Student: The target is Secretion system C-terminal sorting domain-containing protein, from unclassified Ignavibacteria.

Target sequence: MNLTKNTDTNHLVPTEFYLCQNYPNPFNEKTIIKFCVAYKTKVKLEVFNSEGKMIKTLLDEEKEAGTYEVNWNIKNLPKGDYFYQLKAGNFISRKKLTIIK

Starting antibody Fv, numbered sequentially along each chain: VH: EVQLVESGGGLVQPGGSLRLSCAASGFTSSSRIVHWVRQAPGKGLEWVGWIDPEDGITNYADSVKGRFTISADTSKNTAYLQMNSLRAEDTAVYYCARAPGPDEDQGYWEGLLHYWGQGTLVTVSS VL: DIQMTQSPSSLSASVGDRVTITCRASQDIYRLLAWYQQKPGKAPKLLIYSASKLQSGVPSRFSGSGSGTDFTLTISSLQPEDFATYYCQQYLSNLVTFGQGTKVEIK

This is the structural model for those sequences.
Amino acid sequence: MNLTKNTDTNHLVPTEFYLCQNYPNPFNEKTIIKFCVAYKTKVKLEVFNSEGKMIKTLLDEEKEAGTYEVNWNIKNLPKGDYFYQLKAGNFISRKKLTIIK
Amino acid sequence: EVQLVESGGGLVQPGGSLRLSCAASGFTSSSRIVHWVRQAPGKGLEWVGWIDPEDGITNYADSVKGRFTISADTSKNTAYLQMNSLRAEDTAVYYCARAPGPDEDQGYWEGLLHYWGQGTLVTVSS
Amino acid sequence: DIQMTQSPSSLSASVGDRVTITCRASQDIYRLLAWYQQKPGKAPKLLIYSASKLQSGVPSRFSGSGSGTDFTLTISSLQPEDFATYYCQQYLSNLVTFGQGTKVEIK
């Protein structure tokens, strides 16, 4: 997970919230979900099946402004399409991911 | 069984203020995002904003940002739309709408507007 | 913002006709699309969610199809109670957007 440091370093601080496409995608065991937080806020990262039922909470905590990664190792999930959602302050974004076996 | 009831609509002059209420009943699950959607006479649906009653976080359409404030009182299962600096183009029927709960077949999608009130009319006119 | 464009803006049809309404999103919204029916003086009613899933209590003559950017609502045999305005709506982004509506009139 990459954190953006303050102004006495040369690291970039995100100015926008953003949810990246997971990588690898499709995947069979492990994937990484990256996202950006523009200001300190509560962050939820949740996974839903194709029918919209929540199946996993990957993150539910307060985060400072920065860039983050979440590693997800699936256990006993059917192959197919799923959605993951970032809710961070008033920012909500969803993307599709695909499990292949 | 599930009901949303808006109230507080009426006639107001430009520059005036009005507060709308959205009372919910018959819901069995925890807080869901409450949306406000409006419809000007003879026009289509326009999203106004939402509130997450769990943490009080809001979001607004650009057309109302800075003039409208959404709040919620979870103990009363009621959301509010405070409208200030009203303009003629704010004339509309205002609906509140809620997403399905986590136990419902449609899934837990915060933007899916399954439950609607019957609307309350706001007229902004001299 | 994700723009939703409906076509046609209005149509007239007879009882028993097959009616097709289209909706186009300005970007890929996968299957995160809903259809609503609104009768005069009433609130909108959810007909279809997830592009093709029929809401409980909605007659089977209604169906939805599509994914990505192009979506269709079909009424297989129009009934007198089906004249209304129909809206598509995306729920992918945190800014919910609607199509401009399609008014269906029975001739």
């Amino acid at each position: 997970m990459n954190l953006t440091k303050n102004t006495d370093t040369n690291h970039l601080v995100p100015t926008e919230f953003y949810l990246c496409q997971n990588y690898p995608n499709p995947f069979n065991e492990k994937t990484i979900i990256k996202f950006c937080v523009a200001y300190k806020t509560k962050v939820k990262l949740e996974v839903f099946n194709s029918e919209g039922k929540m199946i996993k909470t990957l993150l539910d905590e307060e985060k400072e402004a920065g860039t983050y990664e979440v590693n997800w190792n699936i256990k006993n999930l059917p192959k197919g399409d799923y959605f993951y959602q970032l809710k961070a302050g008033n920012f909500i974004s969803r993307k599709k991911l695909t499990i292949i076996k | 069984e599930v009901q949303l009831v808006e109230s507080g609509g009426g006639l107001v002059q430009p520059g005036g203020s009005l507060r709308l209420s959205c009372a919910a009943s018959g819901f069995t699950s925890s807080s869901r995002i409450v949306h406000w959607v409006r419809q000007a006479p003879g026009k289509g649906l326009e999203w106004v904003g939402w509130i997450d009653p769990e943490d009080g976080i809001t979001n607004y359409a650009d057309s109302v940002k800075g003039r409208f404030t959404i709040s919620a009182d979870t103990s009363k299962n009621t959301a509010y739309l405070q409208m200030n600096s009203l303009r003629a183009e704010d004339t509309a029927v205002y609906y509140c709408a809620r997403a399905p709960g986590p136990d419902e077949d449609q899934g837990y999608w915060e933007g899916l507007l399954h439950y609607w009130g019957q609307g309350t009319l706001v007229t902004v006119s001299s | 913002d994700i723009q939703m464009t409906q076509s046609p803006s209005s149509l007239s049809a007879s009882v028993g006709d097959r009616v097709t309404i289209t909706c186009r999103a300005s970007q890929d919204i996968y299957r995160l699309l809903a259809w609503y029916q609104q009768k005069p003086g009433k609130a909108p009613k959810l007909l279809i969610y997830s592009a093709s899933k029929l809401q409980s209590g909605v007659p089977s003559r209604f169906s939805g199809s599509g994914s990505g950017t192009d979506f269709t609502l079909t009424i297989s045999s129009l009934q007198p109670e089906d004249f209304a305005t129909y809206y598509c709506q995306q729920y992918l982004s945190n800014l919910v957007t609607f199509g401009q509506g399609t008014k269906v009139e029975i001739k």

Tutor: Every structure and every change in binding here is predicted, not measured.

Student: Are light L32A and L92F together likely to hurt the interaction?

Tutor: Yes, they likely hurt it, so the starting design remains the reference. Light L32 in CDR-L1 rests against target F83, while light L92 in CDR-L3 lies against target R94 and hydrogen-bonds to it through the backbone. The variant has no reliable pose. Alanine may leave a gap, or phenylalanine may crowd its site.

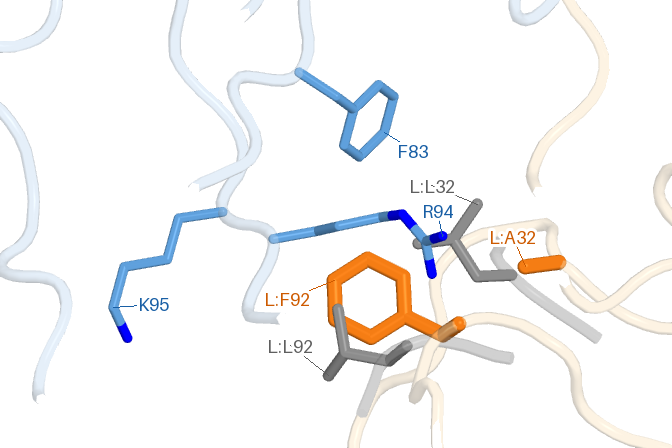
Light L92F and L32A near target F83, R94 and K95, with old side chains gray, new ones orange and target residues blue. Dashes in these pictures mark polar contacts in a single prediction; the discussion ignores those that don't recur across predictions.

Student: Do heavy T58A and light S93G hold the target more firmly than the reference does?

Tutor: No, less firmly, by prediction. Heavy T58 in CDR-H2 makes a backbone hydrogen bond to target N90, and light S93 in CDR-L3 only grazes target I92 and R94. Alanine could make the same backbone bond, and without a dependable pose the loss goes unexplained.

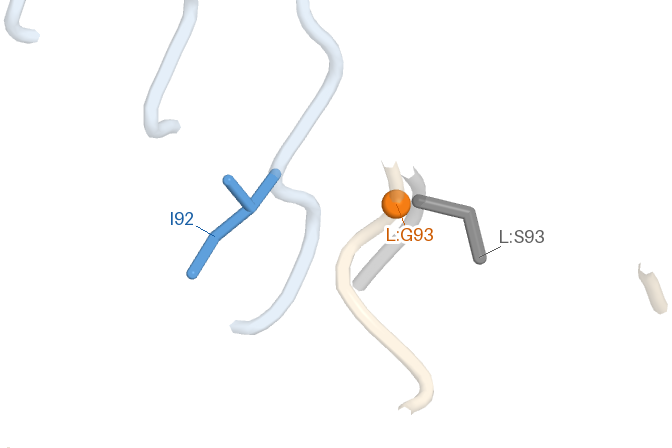
Light S93G near target I92, with the variant overlaid on the reference pose.

Student: Is the variant with heavy I57L and T58Y a stronger binder?

Tutor: No, it is predicted to be much weaker. Heavy I57 sits against the target loop at G89 and N90, beside the backbone bond from heavy T58. Different branching at 57 or a large ring at 58 might spoil that fit, but the variant cannot be placed with confidence.

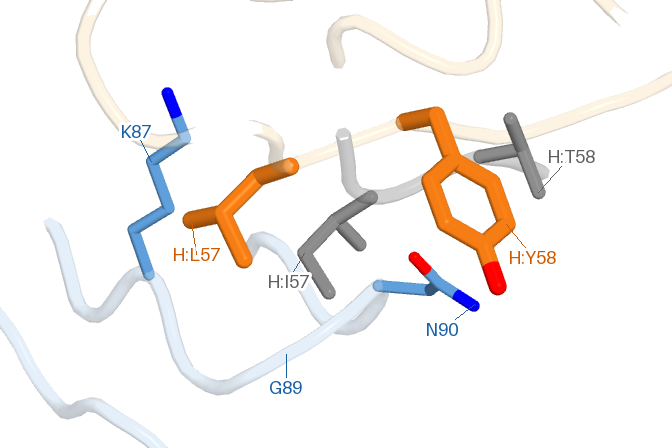
Heavy I57L and T58Y beside target K87, G89 and N90.

Student: Explain what heavy I57G and light Y30W do to binding.

Tutor: They are predicted to impair it severely. Glycine removes the side chain facing target G89 and N90, while tryptophan enlarges the CDR-L1 ring that lies against target F83 and K96. No trustworthy pose emerges, and either edit could be responsible.

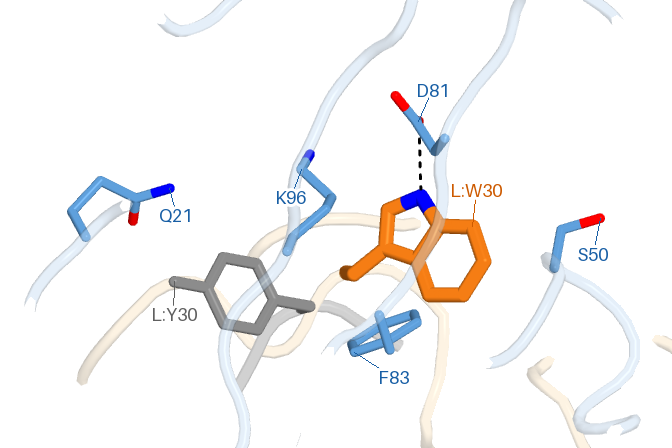
Light Y30W with target Q21, S50, D81, F83 and K96.

Student: Are light K53Y and Y91Q an upgrade?

Tutor: Yes, a predicted upgrade, and both enter the reference. In CDR-L2, light K53 hardly reaches target E51, whereas tyrosine covers target S50 and E51 and hydrogen-bonds to that serine. Light Q91 keeps the backbone bond to target R94. Heavy T58 loses its bond, but heavy P102 now meets target M54, light R31 meets target F83, and light L32 meets target R94. The tyrosine's broader contact plausibly helps, though the credit belongs to the pair.

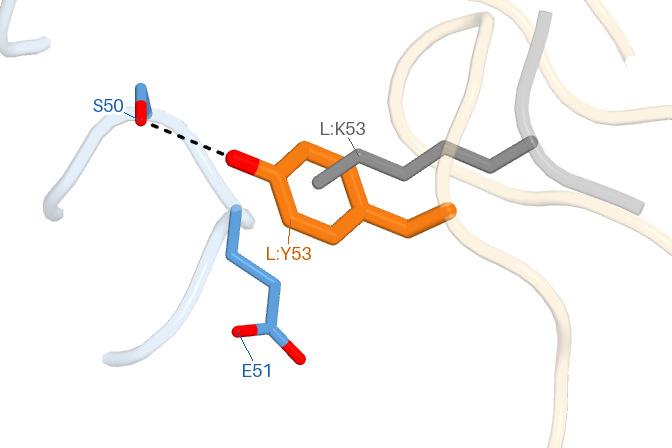
Light K53Y beside target S50 and E51.

Student: Should I expect heavy I57N and light N94S to harm the interaction?

Tutor: No, they should actually help, and both carry forward. Heavy N57 lies against target G89 and N90 as isoleucine does. Light S94 in CDR-L3 stays against target I92 but gives up the asparagine's hydrogen bond to target R94. These contacts don't explain the gain, although a polar residue at heavy 57 may suit that polar loop.

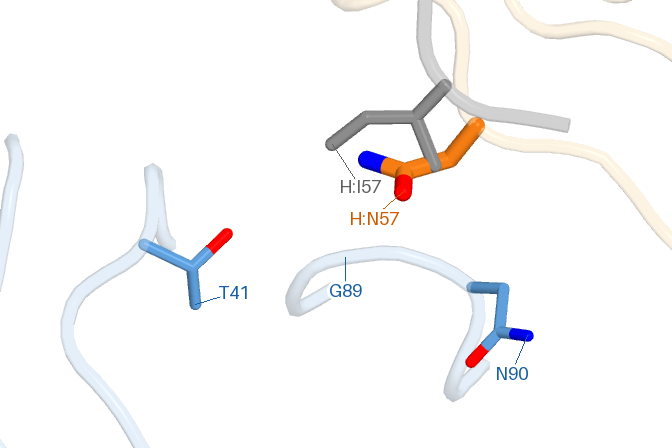
Heavy I57N with target T41, G89 and N90.

Student: Is the target bound more firmly with heavy W50Y and light S94P?

Tutor: No, far less firmly in the prediction. Heavy W50 in CDR-H2 covers target N90 and I92, but the smaller tyrosine only brushes I92. Light P94 still touches that isoleucine. The pose shifts, and despite new contacts from heavy N59, Y108 and W109, salt bridges break between heavy E54 and target K42 and between heavy D55 and target K87. Lost ring surface or proline's rigid backbone could be the cause.

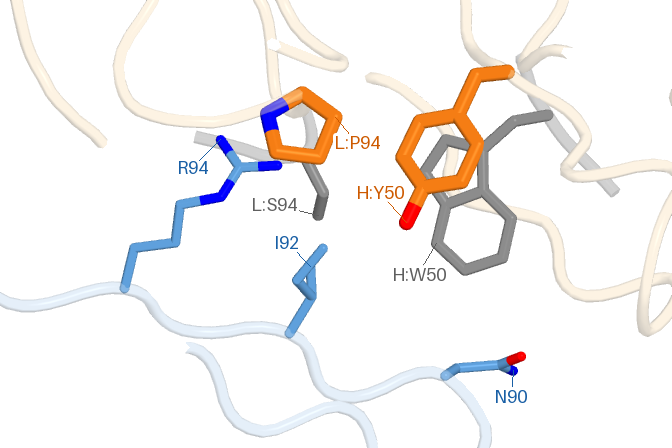
Heavy W50Y and light S94P near target N90, I92 and R94.

Student: Do heavy E54W and light R31Y make a stronger binder?

Tutor: No, a much weaker one is predicted, with no credible pose. Heavy E54 in CDR-H2 forms salt bridges with target K42 and K44, which uncharged tryptophan cannot replace. Light R31 in CDR-L1 touches target F83 and S50 and hydrogen-bonds to that serine's backbone. Losing the charge is a plausible cause, but the tyrosine may contribute.

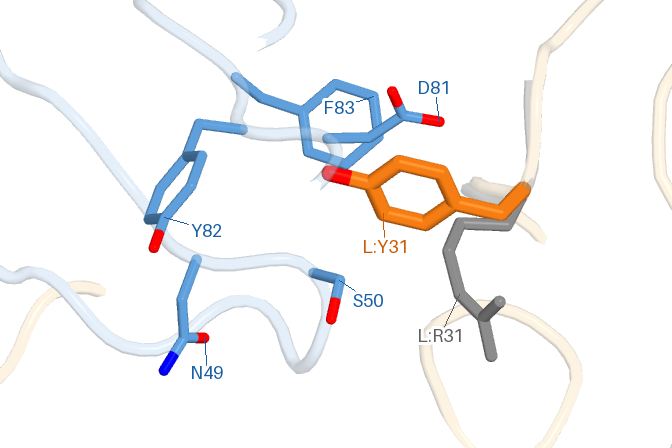
Light R31Y near target N49, S50, D81, Y82 and F83, with the variant overlaid on the reference pose.

Student: What does light Y49K do to binding?

Tutor: It leaves predicted binding about unchanged, so the reference keeps its tyrosine. This framework residue lies against target E51 and hydrogen-bonds to it. Lysine keeps the contact and forms a salt bridge instead, while light S50 gains a hydrogen bond to the backbone of target S50. It looks like an even exchange of polar interactions.

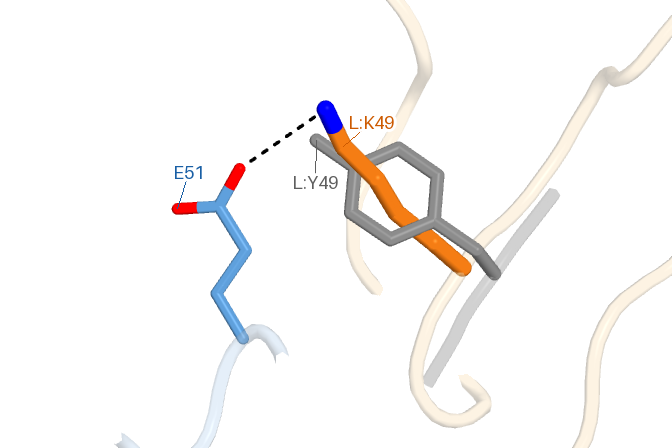
Light Y49K beside target E51.

Student: Would light Y49R with Y53D be an upgrade?

Tutor: No, a large predicted downgrade. Both tyrosines lie against target E51. Light R49 scarcely reaches it, and light D53 trades the hydrogen bond and packing at target S50 for a negative charge close to that glutamate. Light R31 also leaves target F83. Repulsion probably adds to the cost of losing both rings.

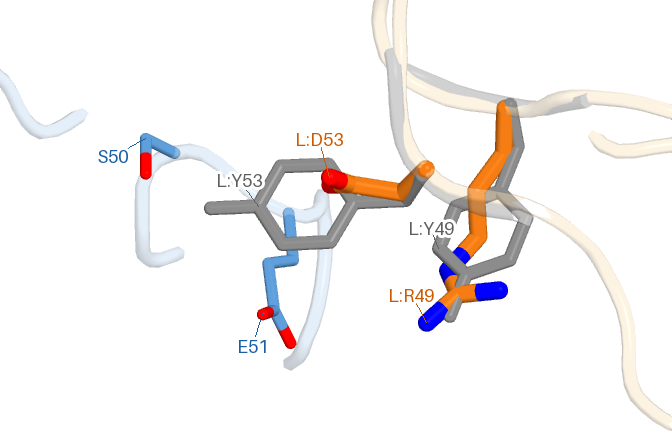
Light Y53D and Y49R near target S50 and E51.

Student: Are heavy D52A and T58L likely to hurt?

Tutor: Yes, they likely hurt badly. Heavy D52 in CDR-H2 forms a salt bridge with target K87, while alanine makes no lasting contact. Heavy L58 only grazes target N90, without the backbone bond. Heavy E54 and D55 lose their salt bridges too, though heavy E110 gains one to target K87. This suggests the acidic residues of CDR-H2 work as a unit.

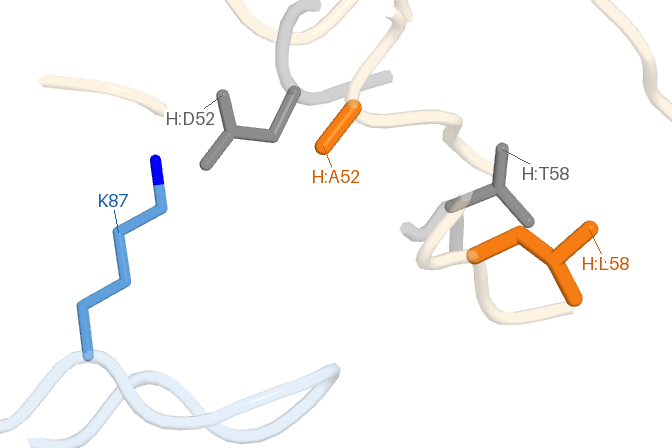
Heavy D52A and T58L near target K87.

Student: Do heavy D55M and W109Q give a firmer hold than the reference?

Tutor: No, the predicted hold is far looser, and no convincing pose is found. Methionine cannot replace the salt bridge from heavy D55 to target K87. Heavy W109 in CDR-H3 spreads across target F48, G52, F83 and R94, with a backbone-to-backbone bond to G52. Glutamine offers much less nonpolar surface, so either edit could be costly.

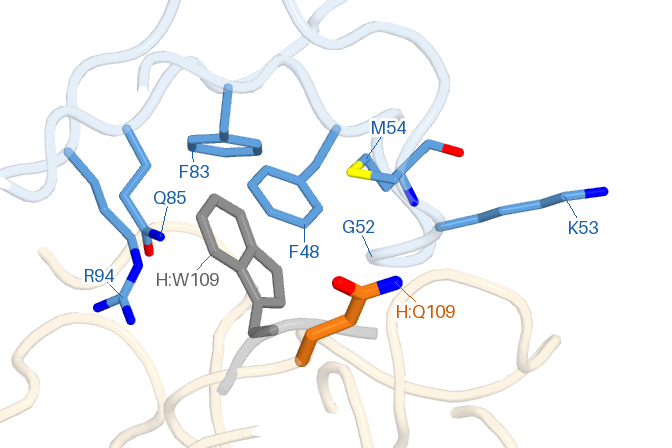
Heavy W109Q with target F48, G52, K53, M54, F83, Q85 and R94.

Student: Is the heavy N57S variant a stronger binder?

Tutor: Yes, it is predicted to be stronger and becomes the reference. Serine keeps the asparagine's contact with target G89 and N90, and adds hydrogen bonds to target K87 and the G89 backbone. Heavy P102 loses touch with target M54. The short side chain seems to put its hydroxyl just where this loop can use it.

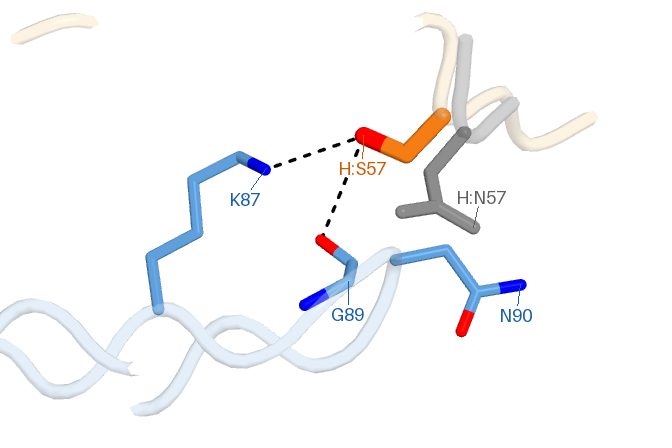
Heavy N57S beside target K87, G89 and N90.

Student: Explain how heavy Q106T and light R31N affect binding.

Tutor: They leave predicted binding essentially unchanged, and neither is kept. Heavy 106 in CDR-H3 only skims target K53 with either side chain. Light N31 touches target F83 as arginine does and adds a hydrogen bond to the backbone of target S50, with no evident net benefit.

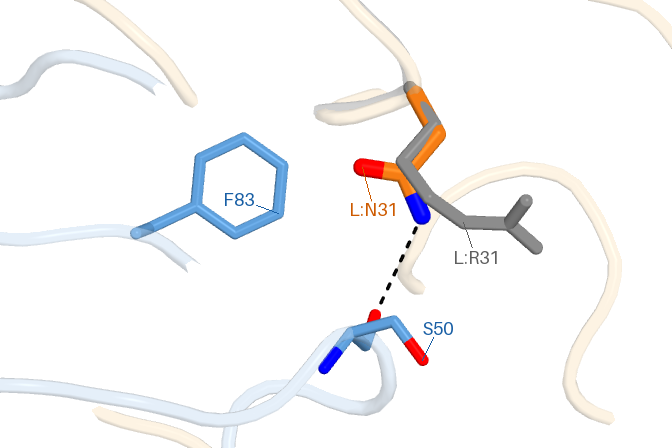
Light R31N near target S50 and F83.

Student: Is heavy D55S an upgrade?

Tutor: No, a steep predicted downgrade. The aspartate's salt bridge to target K87 disappears, and serine finds no stable contact. Heavy D52 stops packing against that lysine, and heavy S57 loses its hydrogen bonds to target K87 and G89. A new bridge from heavy E110 to the lysine does not compensate. This lone edit suggests that heavy D55 organizes the surrounding network.

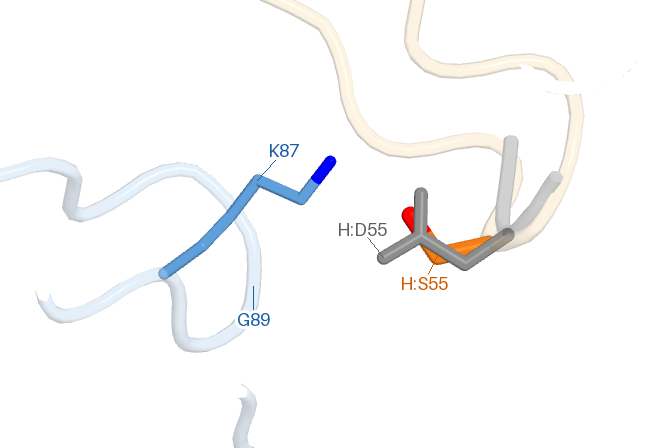
Heavy D55S near target K87 and G89.

Student: Is light S93G on its own likely to hurt the interaction?

Tutor: No, it should actually help, and it joins the reference. Like serine, glycine makes little contact itself. However, the bond from light L92 to target R94 becomes backbone-to-backbone, heavy N59 bonds to the backbone of target N90, and heavy W50 reaches target K87, although light S94 loses packing on target I92. Glycine may let CDR-L3 settle along the target strand. Its earlier poor showing could reflect heavy T58A or the different background.

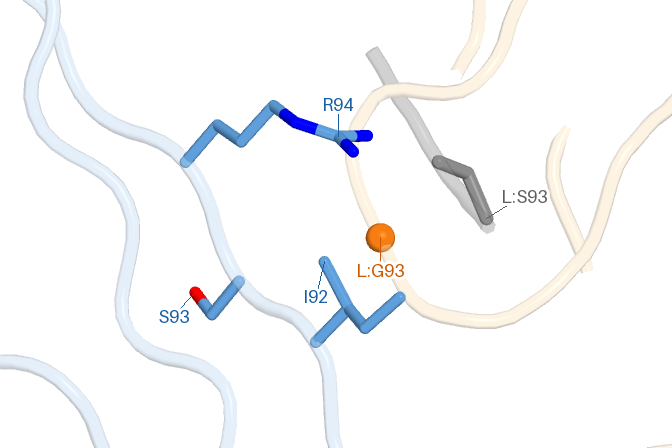
Light S93G beside target I92, S93 and R94.

Student: Do heavy E110Q and light G93M leave the target bound more firmly?

Tutor: No, far less firmly, as modelled. Heavy E110 in CDR-H3 just brushes target R94, and glutamine has no persistent contact. Light M93 gains packing against target I92, but light L92, light S94 and heavy N59 lose their bonds to the target backbone. Methionine may push the loop off the strand, though the lost charge could matter too.

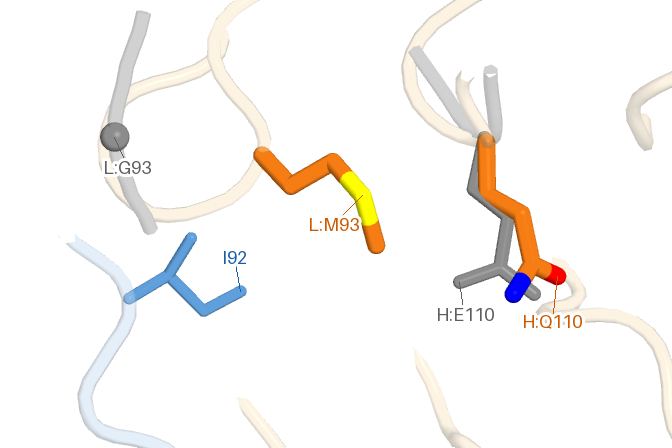
Light G93M and heavy E110Q with target I92, the reference binder overlaid on the new pose.

Student: Which design comes out best overall?

Tutor: The one carrying heavy I57S, reached through asparagine, and light K53Y, Y91Q, S93G and N94S. It is predicted to bind far better than the start, with a confidently modelled interface.

Final sequence: VH: EVQLVESGGGLVQPGGSLRLSCAASGFTSSSRIVHWVRQAPGKGLEWVGWIDPEDGSTNYADSVKGRFTISADTSKNTAYLQMNSLRAEDTAVYYCARAPGPDEDQGYWEGLLHYWGQGTLVTVSS VL: DIQMTQSPSSLSASVGDRVTITCRASQDIYRLLAWYQQKPGKAPKLLIYSASYLQSGVPSRFSGSGSGTDFTLTISSLQPEDFATYYCQQQLGSLVTFGQGTKVEIK

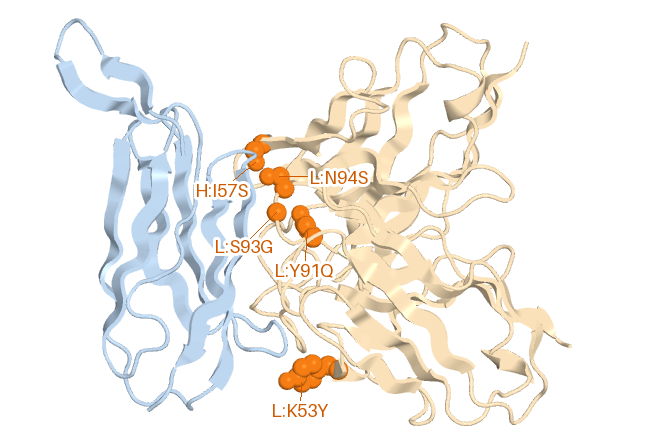
The whole final complex, with the target pale blue, the binder pale orange and side chains that differ from the start as orange spheres.

Student: What does this target want from a binder?

Tutor: The predictions favor acidic residues facing its lysines: heavy D52 and D55 at target K87, and heavy E54 at target K42 and K44. Beside them, a small hydrogen-bonding side chain at heavy 57 suits target K87 and G89.

They also favor broad aromatic or nonpolar contacts, with heavy W109, light Y30 and light L32 around target F83, and heavy W50 over target N90 and I92. Those residues change only in paired edits, so their individual worth is uncertain. At target S50 and E51, tyrosine at light 53 combines packing with a hydrogen bond, and light 49 accepts tyrosine or lysine. Along target I92 to R94, the favored CDR-L3 has glycine at light 93, with light Q91, L92 and S94 making backbone hydrogen bonds.

The predictions argue against removing the CDR-H2 acids, shrinking the tryptophans, placing a negative charge near target E51, or adding bulk at heavy 58 or light 93.